The starting design was a 66-residue, three-helix minibinder, modelled against a DUF6799 domain-containing protein from Flavobacteriaceae. All structures and binding effects here were computed, not measured, and may be mistaken.

Target sequence: MKNILLLMLFAFLSIGSLYSQDKNKIEDANYCILLDGKVFAQVDGKIIQLEEAKELNNGTIVNPDGSYMLSNKSEARLKDGQCIGFSGKLYESQEKLNQSLLKQYKKLKR

Starting binder: SMSFEEQMMQIMVQMVRAMSPEEEEELYEEAEEILKEEASPVETRVKMIMLKRLIKKLRRMAEEQQ

Computed backbone of the complex, before any changes:
């Protein structure tokens, strides 16, 4: 029972990692997330801590402290657990991002 | 309608509800051991944070049942 639960939990947490390695890459399979005051990024299936400002594909700049600046110079701050995909789209949680990835993947499937 | 993620979440809620505090601690120890074998220190730390938050969310959902 415990091994099955752990397998399900890891599978649930890793959905984005699997799609980020796909040949037909989905842009928001790469994303930034704020956790406990620190920003982490998933890039090509690997997780790193953000150490410098990162420019997203829409021109948004994400800072290591969780603040971000839109291309129009508007500033905002990520909430704990909130994700911003490399497209610049905000997701309220990793769960919401994973739902979006699943929908996009279905559209790309041959 | 119920998504695959919602169905998976409901199954996990029931399994976490049945888990004792002692079993939960053993799960964290096992998870960290597995992650250390396969992942970087940063990735291990991040995934352990996410795992603990997910279990906390699942327990909260289980408590909200009538």
């Amino acid at each position: 029972m415990k091994n099955i639960l752990l397998l399900m939990l890891f599978a649930f947490l890793s959905i984005g990692s699997l799609y980020s390695q796909d040949k037909n890459k989905i842009e928001d399979a790469n994303y930034c997330i704020l956790l406990d005051g620190k920003v982490f990024a998933q890039v090509d299936g690997k997780i790193i801590q953000l150490e410098e400002a990162k420019e997203l594909n829409n021109g948004t700049i994400v800072n290591p402290d969780g603040s971000y600046m839109l291309s129009n110079k508007s500033e905002a701050r990520l909430k704990d657990g909130q994700c911003i995909g490399f497209s610049g789209k905000l997701y309220e949680s990793q769960e919401k991002l994973n739902q979006s990835l699943l929908k996009q993947y279905k559209k790309l499937k041959r | 309608s119920m998504s695959f993620e919602e169905q998976m979440m409901q199954i996990m809620v029931q399994m976490v509800r049945a888990m004792s505090p002692e079993e939960e601690e053993e799960l964290y120890e096992e998870a960290e051991e597995i992650l250390k074998e396969e992942a970087s220190p940063v990735e291990t730390r991040v995934k352990m944070i996410m795992l603990k938050r997910l279990i906390k969310k699942l327990r909260r959902m289980a408590e909200e049942q009538q």

All three binder helices gathered around the target's greasy N-terminal helix, covering its Leu5, Leu6, Met8, Leu9, Phe10, Phe12 and Leu13. Binder helix 3 also lay across target strands carrying Leu35, Phe40 and Ile47, with charged residues around the rim. Each mutant was compared with the parent, meaning the best design at that point.

## Mutant 1: M8N

The M8N mutant was predicted to bind about as well as the parent. Binder Met8, in helix 1, had rested on target Phe12, whereas the shorter, polar asparagine only grazed target Met8. That Phe12 contact seemed dispensable, and the parent stayed.

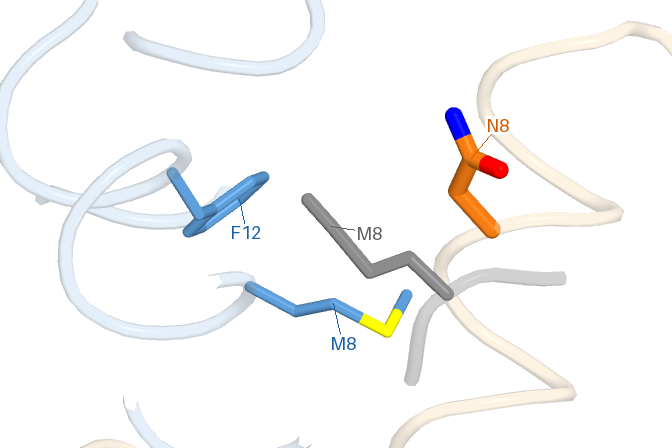
M8N near target Met8 and Phe12, with the old side chain gray, the new one orange and target residues blue. The close-ups each come from a single predicted structure, whose polar contacts are dashed; the description keeps to bonds found in a majority of the models.

## Mutant 2: R45K

Once R45K was made, the modelled grip was about as tight as before. Arginine and lysine both put a positive charge on helix 3 close to target Lys38, so any repulsion presumably remained. Binder Glu43 gained a hydrogen bond to the backbone of target Ile47, but the substitution was not kept.

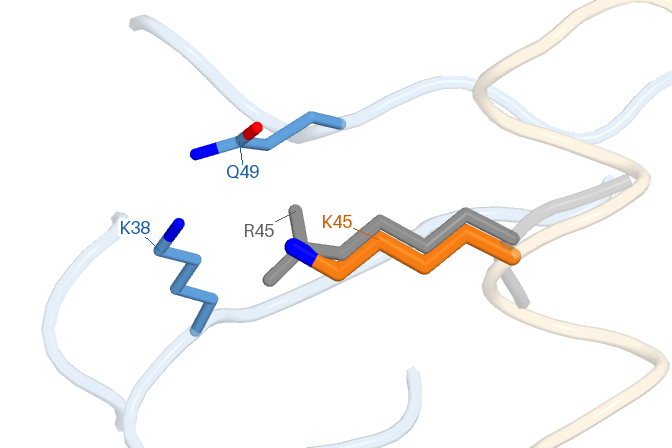
R45K beside target Lys38 and Gln49.

## Mutant 3: L35F

Consider L35F, which worsened predicted binding. Either side chain reached from helix 2 to target Phe10. Despite gains elsewhere, binder Ala31 lost target Leu6 and binder Val42 lost target Ile48, suggesting that the bulkier ring shifted the fit. The binder kept its leucine.

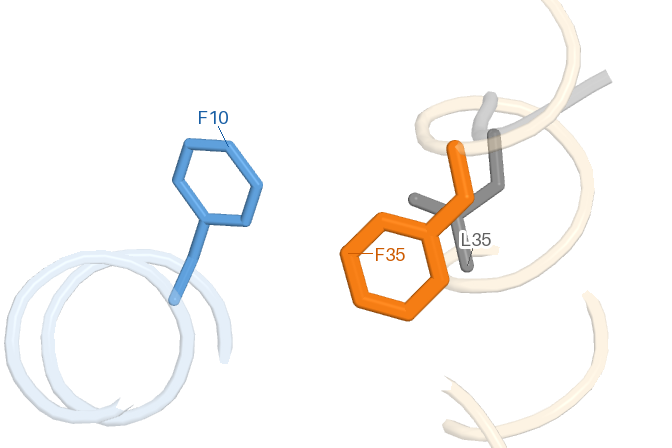
L35F beside target Phe10.

## Mutant 4: M8L, E30A, E43I, K47L

Together, M8L, E30A, E43I and K47L were expected to weaken the complex greatly. In the parent, Met8 touched target Phe12, Glu30 touched target Leu6, and Glu43 and Lys47 met target Ile47. The mutant could not be placed reliably, so no new contacts explained the loss, and it was dropped.

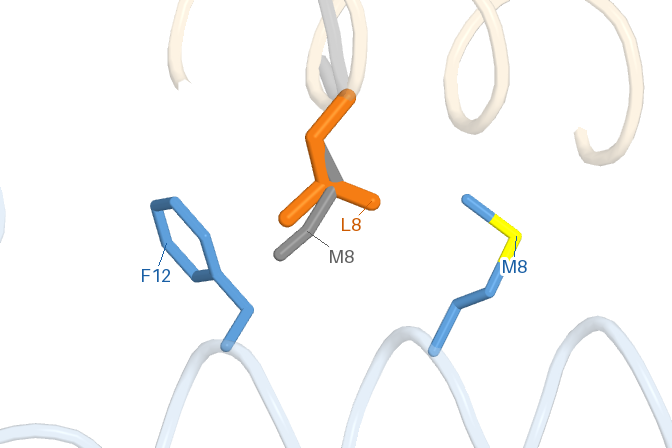
M8L laid onto the parent's pose, near target Met8 and Phe12.

## Mutant 5: V42E, R45E, M50L

Here's what V42E, R45E and M50L did in helix 3: they raised predicted affinity by a large margin. Binder Glu45 turned a like-charge pairing into a salt bridge with target Lys38 and also leaned on target Phe40. Binder Glu42 traded target Phe40 for Ile47 while keeping Ile48, and binder Leu50 held target Leu13, Leu35 and Gln94 but released Ile33.

Charge reversal was a plausible explanation, since preserving the charge with R45K had changed little, but R45E was never tested alone. All three substitutions went into the new parent.

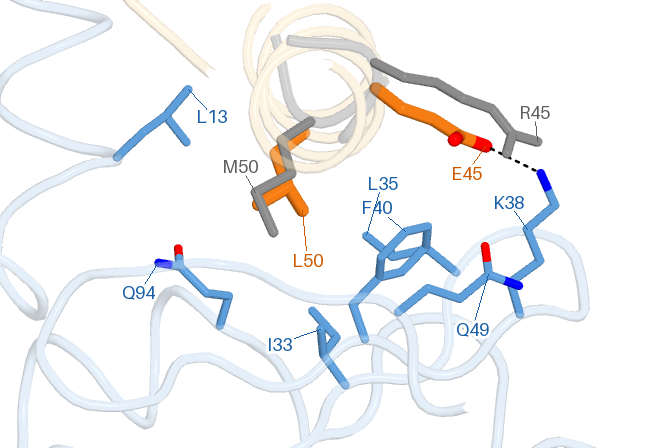
M50L and R45E among target Leu13, Ile33, Leu35, Lys38, Phe40 and Gln94.

## Mutant 6: I11L

The I11L mutant bound about as well as the parent in the prediction. Both isomers lay against target Met8, so this helix 1 site seemed indifferent to where the side chain branched. Binder Lys47 lost target Leu13, and the parent was retained.

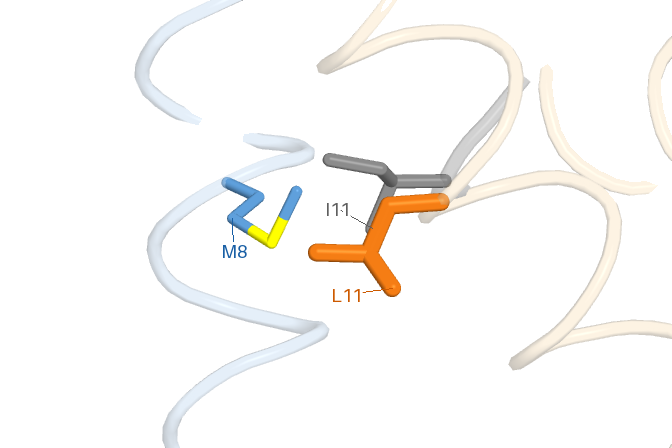
I11L beside target Met8.

## Mutant 7: E5A, I34V, V46L

With E5A, I34V and V46L made, the binder was predicted to grip more loosely. Its Ala5 no longer reached target Leu102, Val34 sat on target Phe10, and Leu46 kept valine's partners, target Leu35, Phe40 and Ile47. Binder Glu42 and Lys47 each lost a contact too. Shorter reach at position 5 or crowding at 46 could have been responsible, and none of the three was kept.

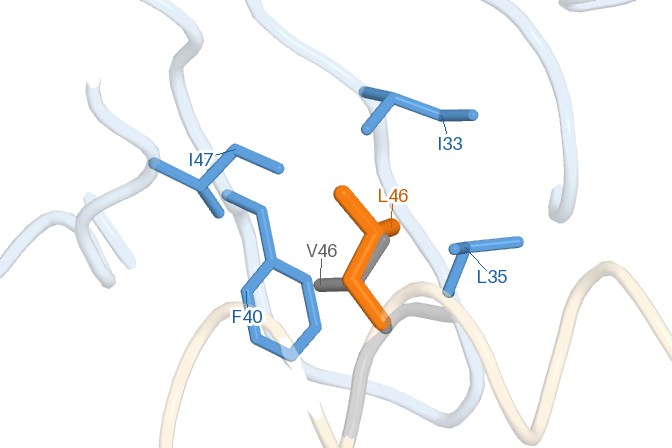
V46L among target Ile33, Leu35, Phe40 and Ile47.

## Mutant 8: M12A, M19F, E30M, L50Y

Take M12A, M19F, E30M and L50Y, which made computed binding far worse. Binder Met12 had nestled among target Leu5, Met8, Leu9 and Phe12, which alanine hardly reached. Binder Phe19 and Met30 added target Lys2, and Tyr50 added target Ile33, but binder Leu27 came off target Leu5 and Leu9. A hollow at position 12 was a reasonable but unproven suspect. The set was discarded.

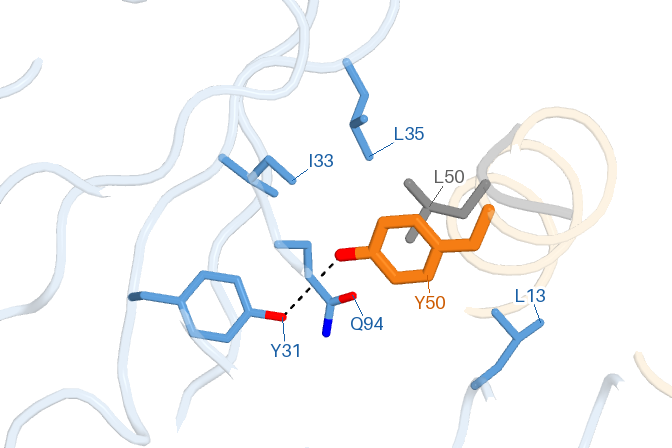
L50Y among target Leu13, Tyr31, Ile33, Leu35 and Gln94.

## Mutant 9: M8L, E43I, K47F, L54P

Note that M8L, E43I, K47F and L54P were expected to leave a much weaker complex. The original residues had covered target Met8, Leu9, Phe12, Leu13 and Ile47, but no trustworthy arrangement emerged for the mutant. Proline lacks the backbone hydrogen that helices rely on and may have disrupted helix 3, though the other substitutions could share the blame. The parent stood.

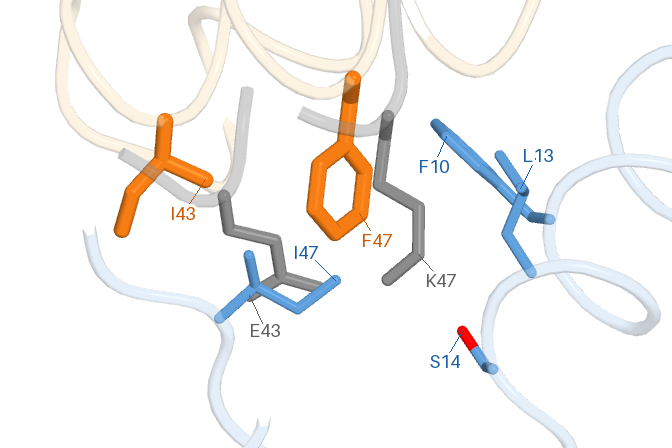
K47F and E43I with target Phe10, Leu13, Ser14 and Ile47.

## Mutant 10: M8L

For M8L alone, the predicted verdict was neutral. Leucine kept target Met8 and gave up Phe12, echoing the tolerance for asparagine here. It was not adopted, but it seemed unlikely to have caused the losses in mutants 4 and 9 by itself.

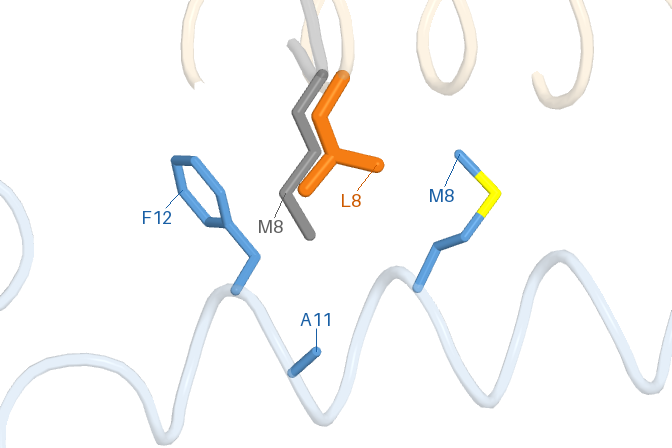
M8L near target Met8, Ala11 and Phe12.

## Mutant 11: A31M

The A31M mutant was predicted to bind worse. Binder Ala31 sat in helix 2 against target Leu6 and Phe10, and methionine added target Leu9. However, binder Val16 lost target Leu5, while Leu50 and Leu54 both lost target Leu13. The longer chain probably wedged the surfaces apart, and alanine stayed.

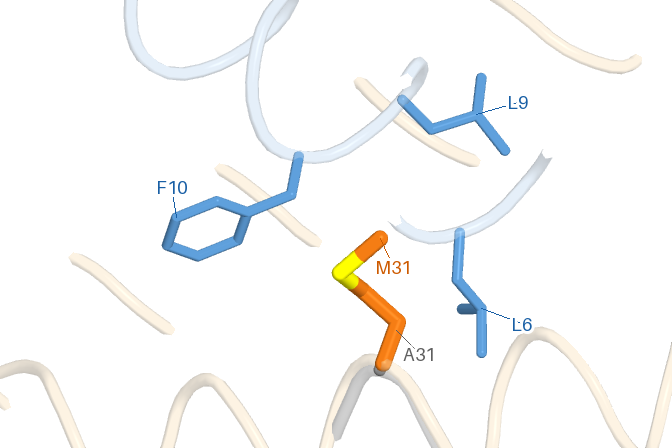
A31M among target Leu6, Leu9 and Phe10.

## Mutant 12: Q7K, M12A, K47L, L54F

After Q7K, M12A, K47L and L54F, the expected grip was far looser. Binder Gln7 had no lasting target contact, Lys47 touched target Leu13, and Met12 and Leu54 shared target Leu9 and Phe12. Disturbing that shared patch from both sides may have been costly, but the mutant's placement was too uncertain to tell. It was set aside.

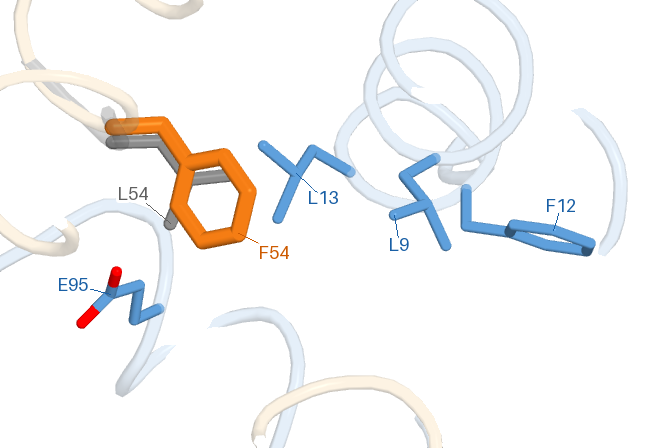
L54F with target Leu9, Phe12, Leu13 and Glu95.

## Mutant 13: E5M

Consider E5M, which improved predicted binding. Binder Glu5, early in helix 1, had rested only on target Leu102. Methionine kept that contact and added target Phe12, Ile15, Asn98 and Gln99. Its flexible, uncharged chain apparently suited the partly greasy gap between two target helices. This mutant became the parent.

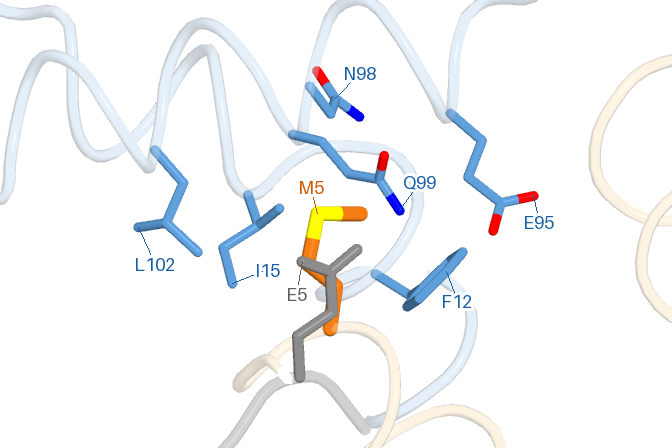
E5M among target Phe12, Ile15, Asn98, Gln99 and Leu102.

## Mutant 14: M12Q, E42T, L50M, L54F

The combination of M12Q, E42T, L50M and L54F was expected to weaken the complex severely. Binder Gln12 lost target Leu9 and Phe12, and Phe54 lost target Leu13. Binder Thr42 added target Phe40, while Met50 kept leucine's partners. A polar amide in the hydrophobic centre and a ring at 54 were both plausible culprits. Nothing was carried forward.

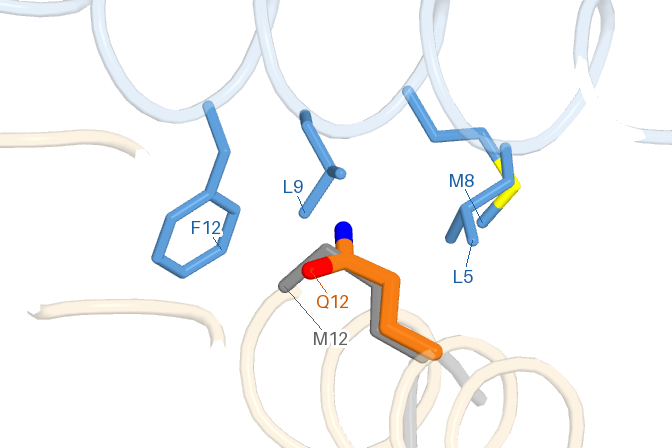
M12Q among target Leu5, Met8, Leu9 and Phe12.

## Mutant 15: E38N

Here's what E38N did: it left predicted affinity about the same. Neither side chain at this helix 2 position steadily touched the target, which probably explained why removing the charge mattered so little. The parent was unchanged.

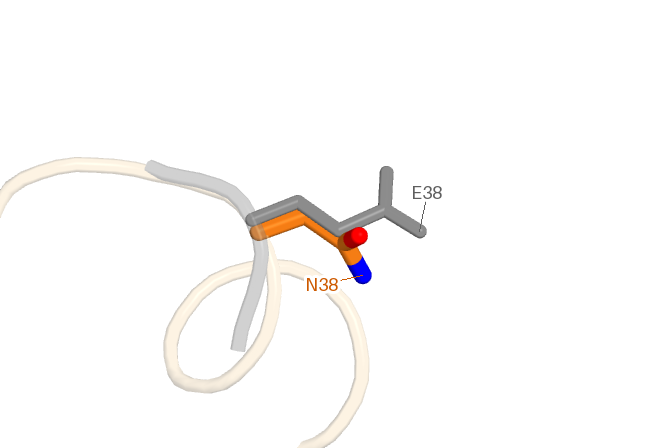
E38N, with no target residue near enough to draw.

## Mutant 16: M9H

The computed verdict on M9H was a loss. Histidine still met target Phe12 from helix 1, as methionine had, but binder Met5 came away from target Asn98 and Gln99. The stiffer, more polar ring may have unsettled its neighbour, outweighing contacts gained elsewhere. Binder Met9 stayed.

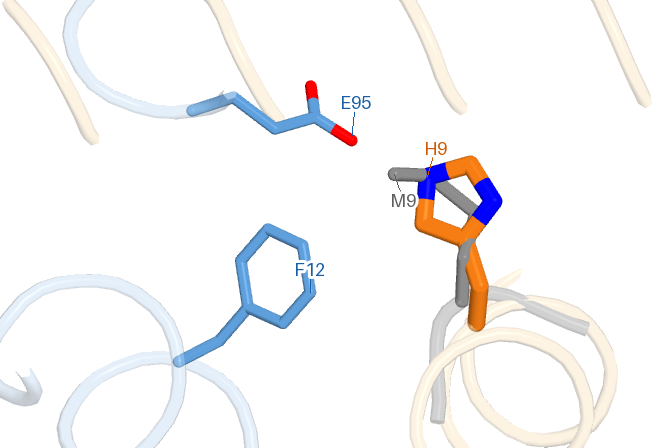
M9H near target Phe12 and Glu95.

## Mutant 17: L54I

The L54I mutant was modelled as binding far worse. Isoleucine touched the same target Leu9, Phe12 and Leu13, yet over in helix 1, binder Met8 and Met9 lost target Phe12 and Met5 lost target Ile15. Branching next to the backbone may have altered how the helices fitted together, although the contacts did not fully explain so large an effect. Leucine was retained.

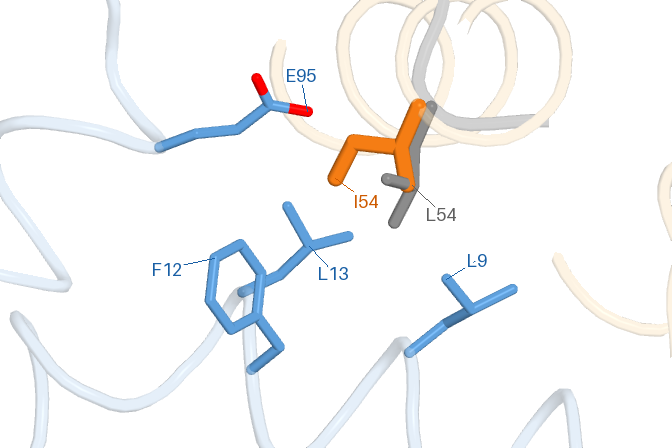
L54I among target Leu9, Phe12, Leu13 and Glu95.

## Mutant 18: A31L, L35V, E42L, E45A

Once A31L, L35V, E42L and E45A were in, the predicted grip was much looser. Binder Ala45 gave up both the salt bridge to target Lys38 and the contact with target Phe40. Binder Leu31 traded target Phe10 for Leu9, Val35 stayed on target Phe10, and Leu42 traded target Ile47 for Phe40. The missing charge and the bulk at 31 both fitted earlier results, but could not be separated. The set was rejected.

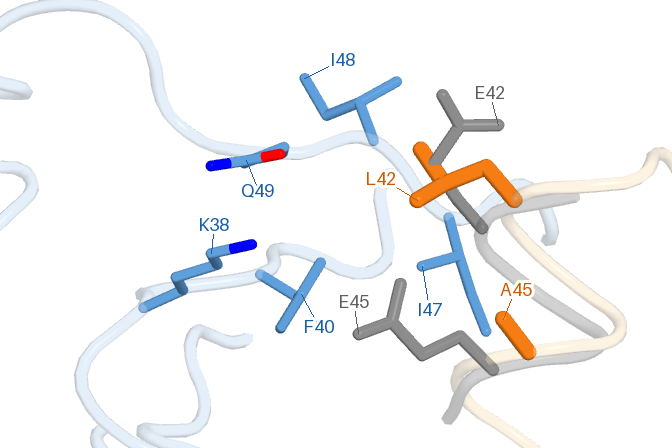
E42L and E45A near target Lys38, Phe40, Ile47 and Ile48.

## Mutant 19: F4I, Q10M, E38N, I55V

Take F4I, Q10M, E38N and I55V, which improved computed binding. Binder Phe4 had lain on target Ile15, whereas isoleucine only brushed target Ile15 and Leu102. Binder Met10 and Asn38 made no steady contact, Val55 kept target Leu9, and the binder's Met8 regained the target's Met8. These small shifts did not clearly explain the gain, and E38N alone had been neutral. All four were kept.

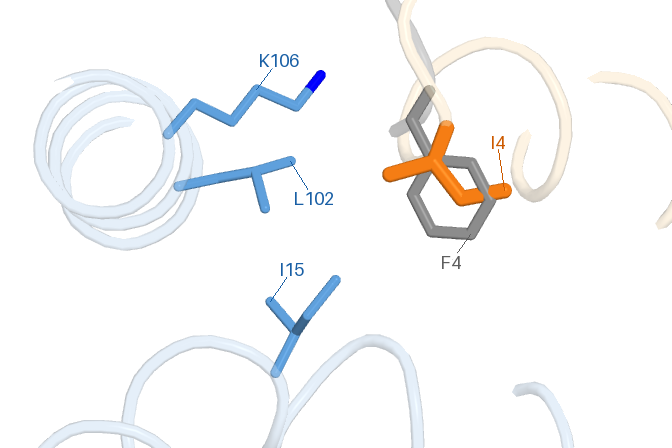
F4I near target Ile15, Leu102 and Lys106.

## What the target favored

Mutant 19 was the best design overall, predicted to bind far better than the start. It carried F4I, E5M, Q10M, E38N, V42E, R45E, M50L and I55V.

Final binder: SMSIMEQMMMIMVQMVRAMSPEEEEELYEEAEEILKENASPEETEVKMILLKRLVKKLRRMAEEQQ

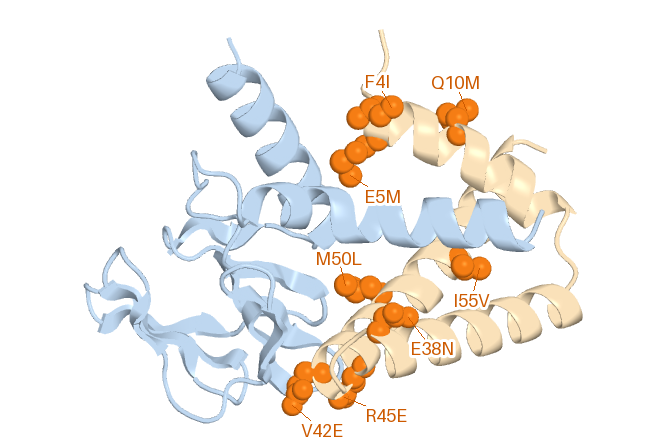
The final complex, with the target pale blue, the binder pale orange and side chains that differ from the start as orange spheres.

The predictions favored a closely fitted hydrophobic cradle for the target's N-terminal helix, built around binder Met9, Met12, Leu27, Ala31, Leu35, Leu50, Leu51 and Leu54, with Val46 on the target's strands. Methionine at binder position 5, bridging two target helices, gave the only gain traced to a single substitution. At the rim, the favored design paired opposite charges: binder Glu45 with target Lys38, Glu26 with target Lys2, Arg53 with target Asp36 and Asp80, and Lys57 with target Glu95, though only position 45 was varied.

Binder positions 8, 11 and 38 tolerated the single substitutions tried. The predictions argued against extra bulk at 31, an aromatic ring at 35 and histidine at 9 and, from combined substitutions only, against a small or polar residue at 12 or losing the negative charge at 45. Above all, they favored keeping leucine at 54, where even isoleucine brought a large predicted loss.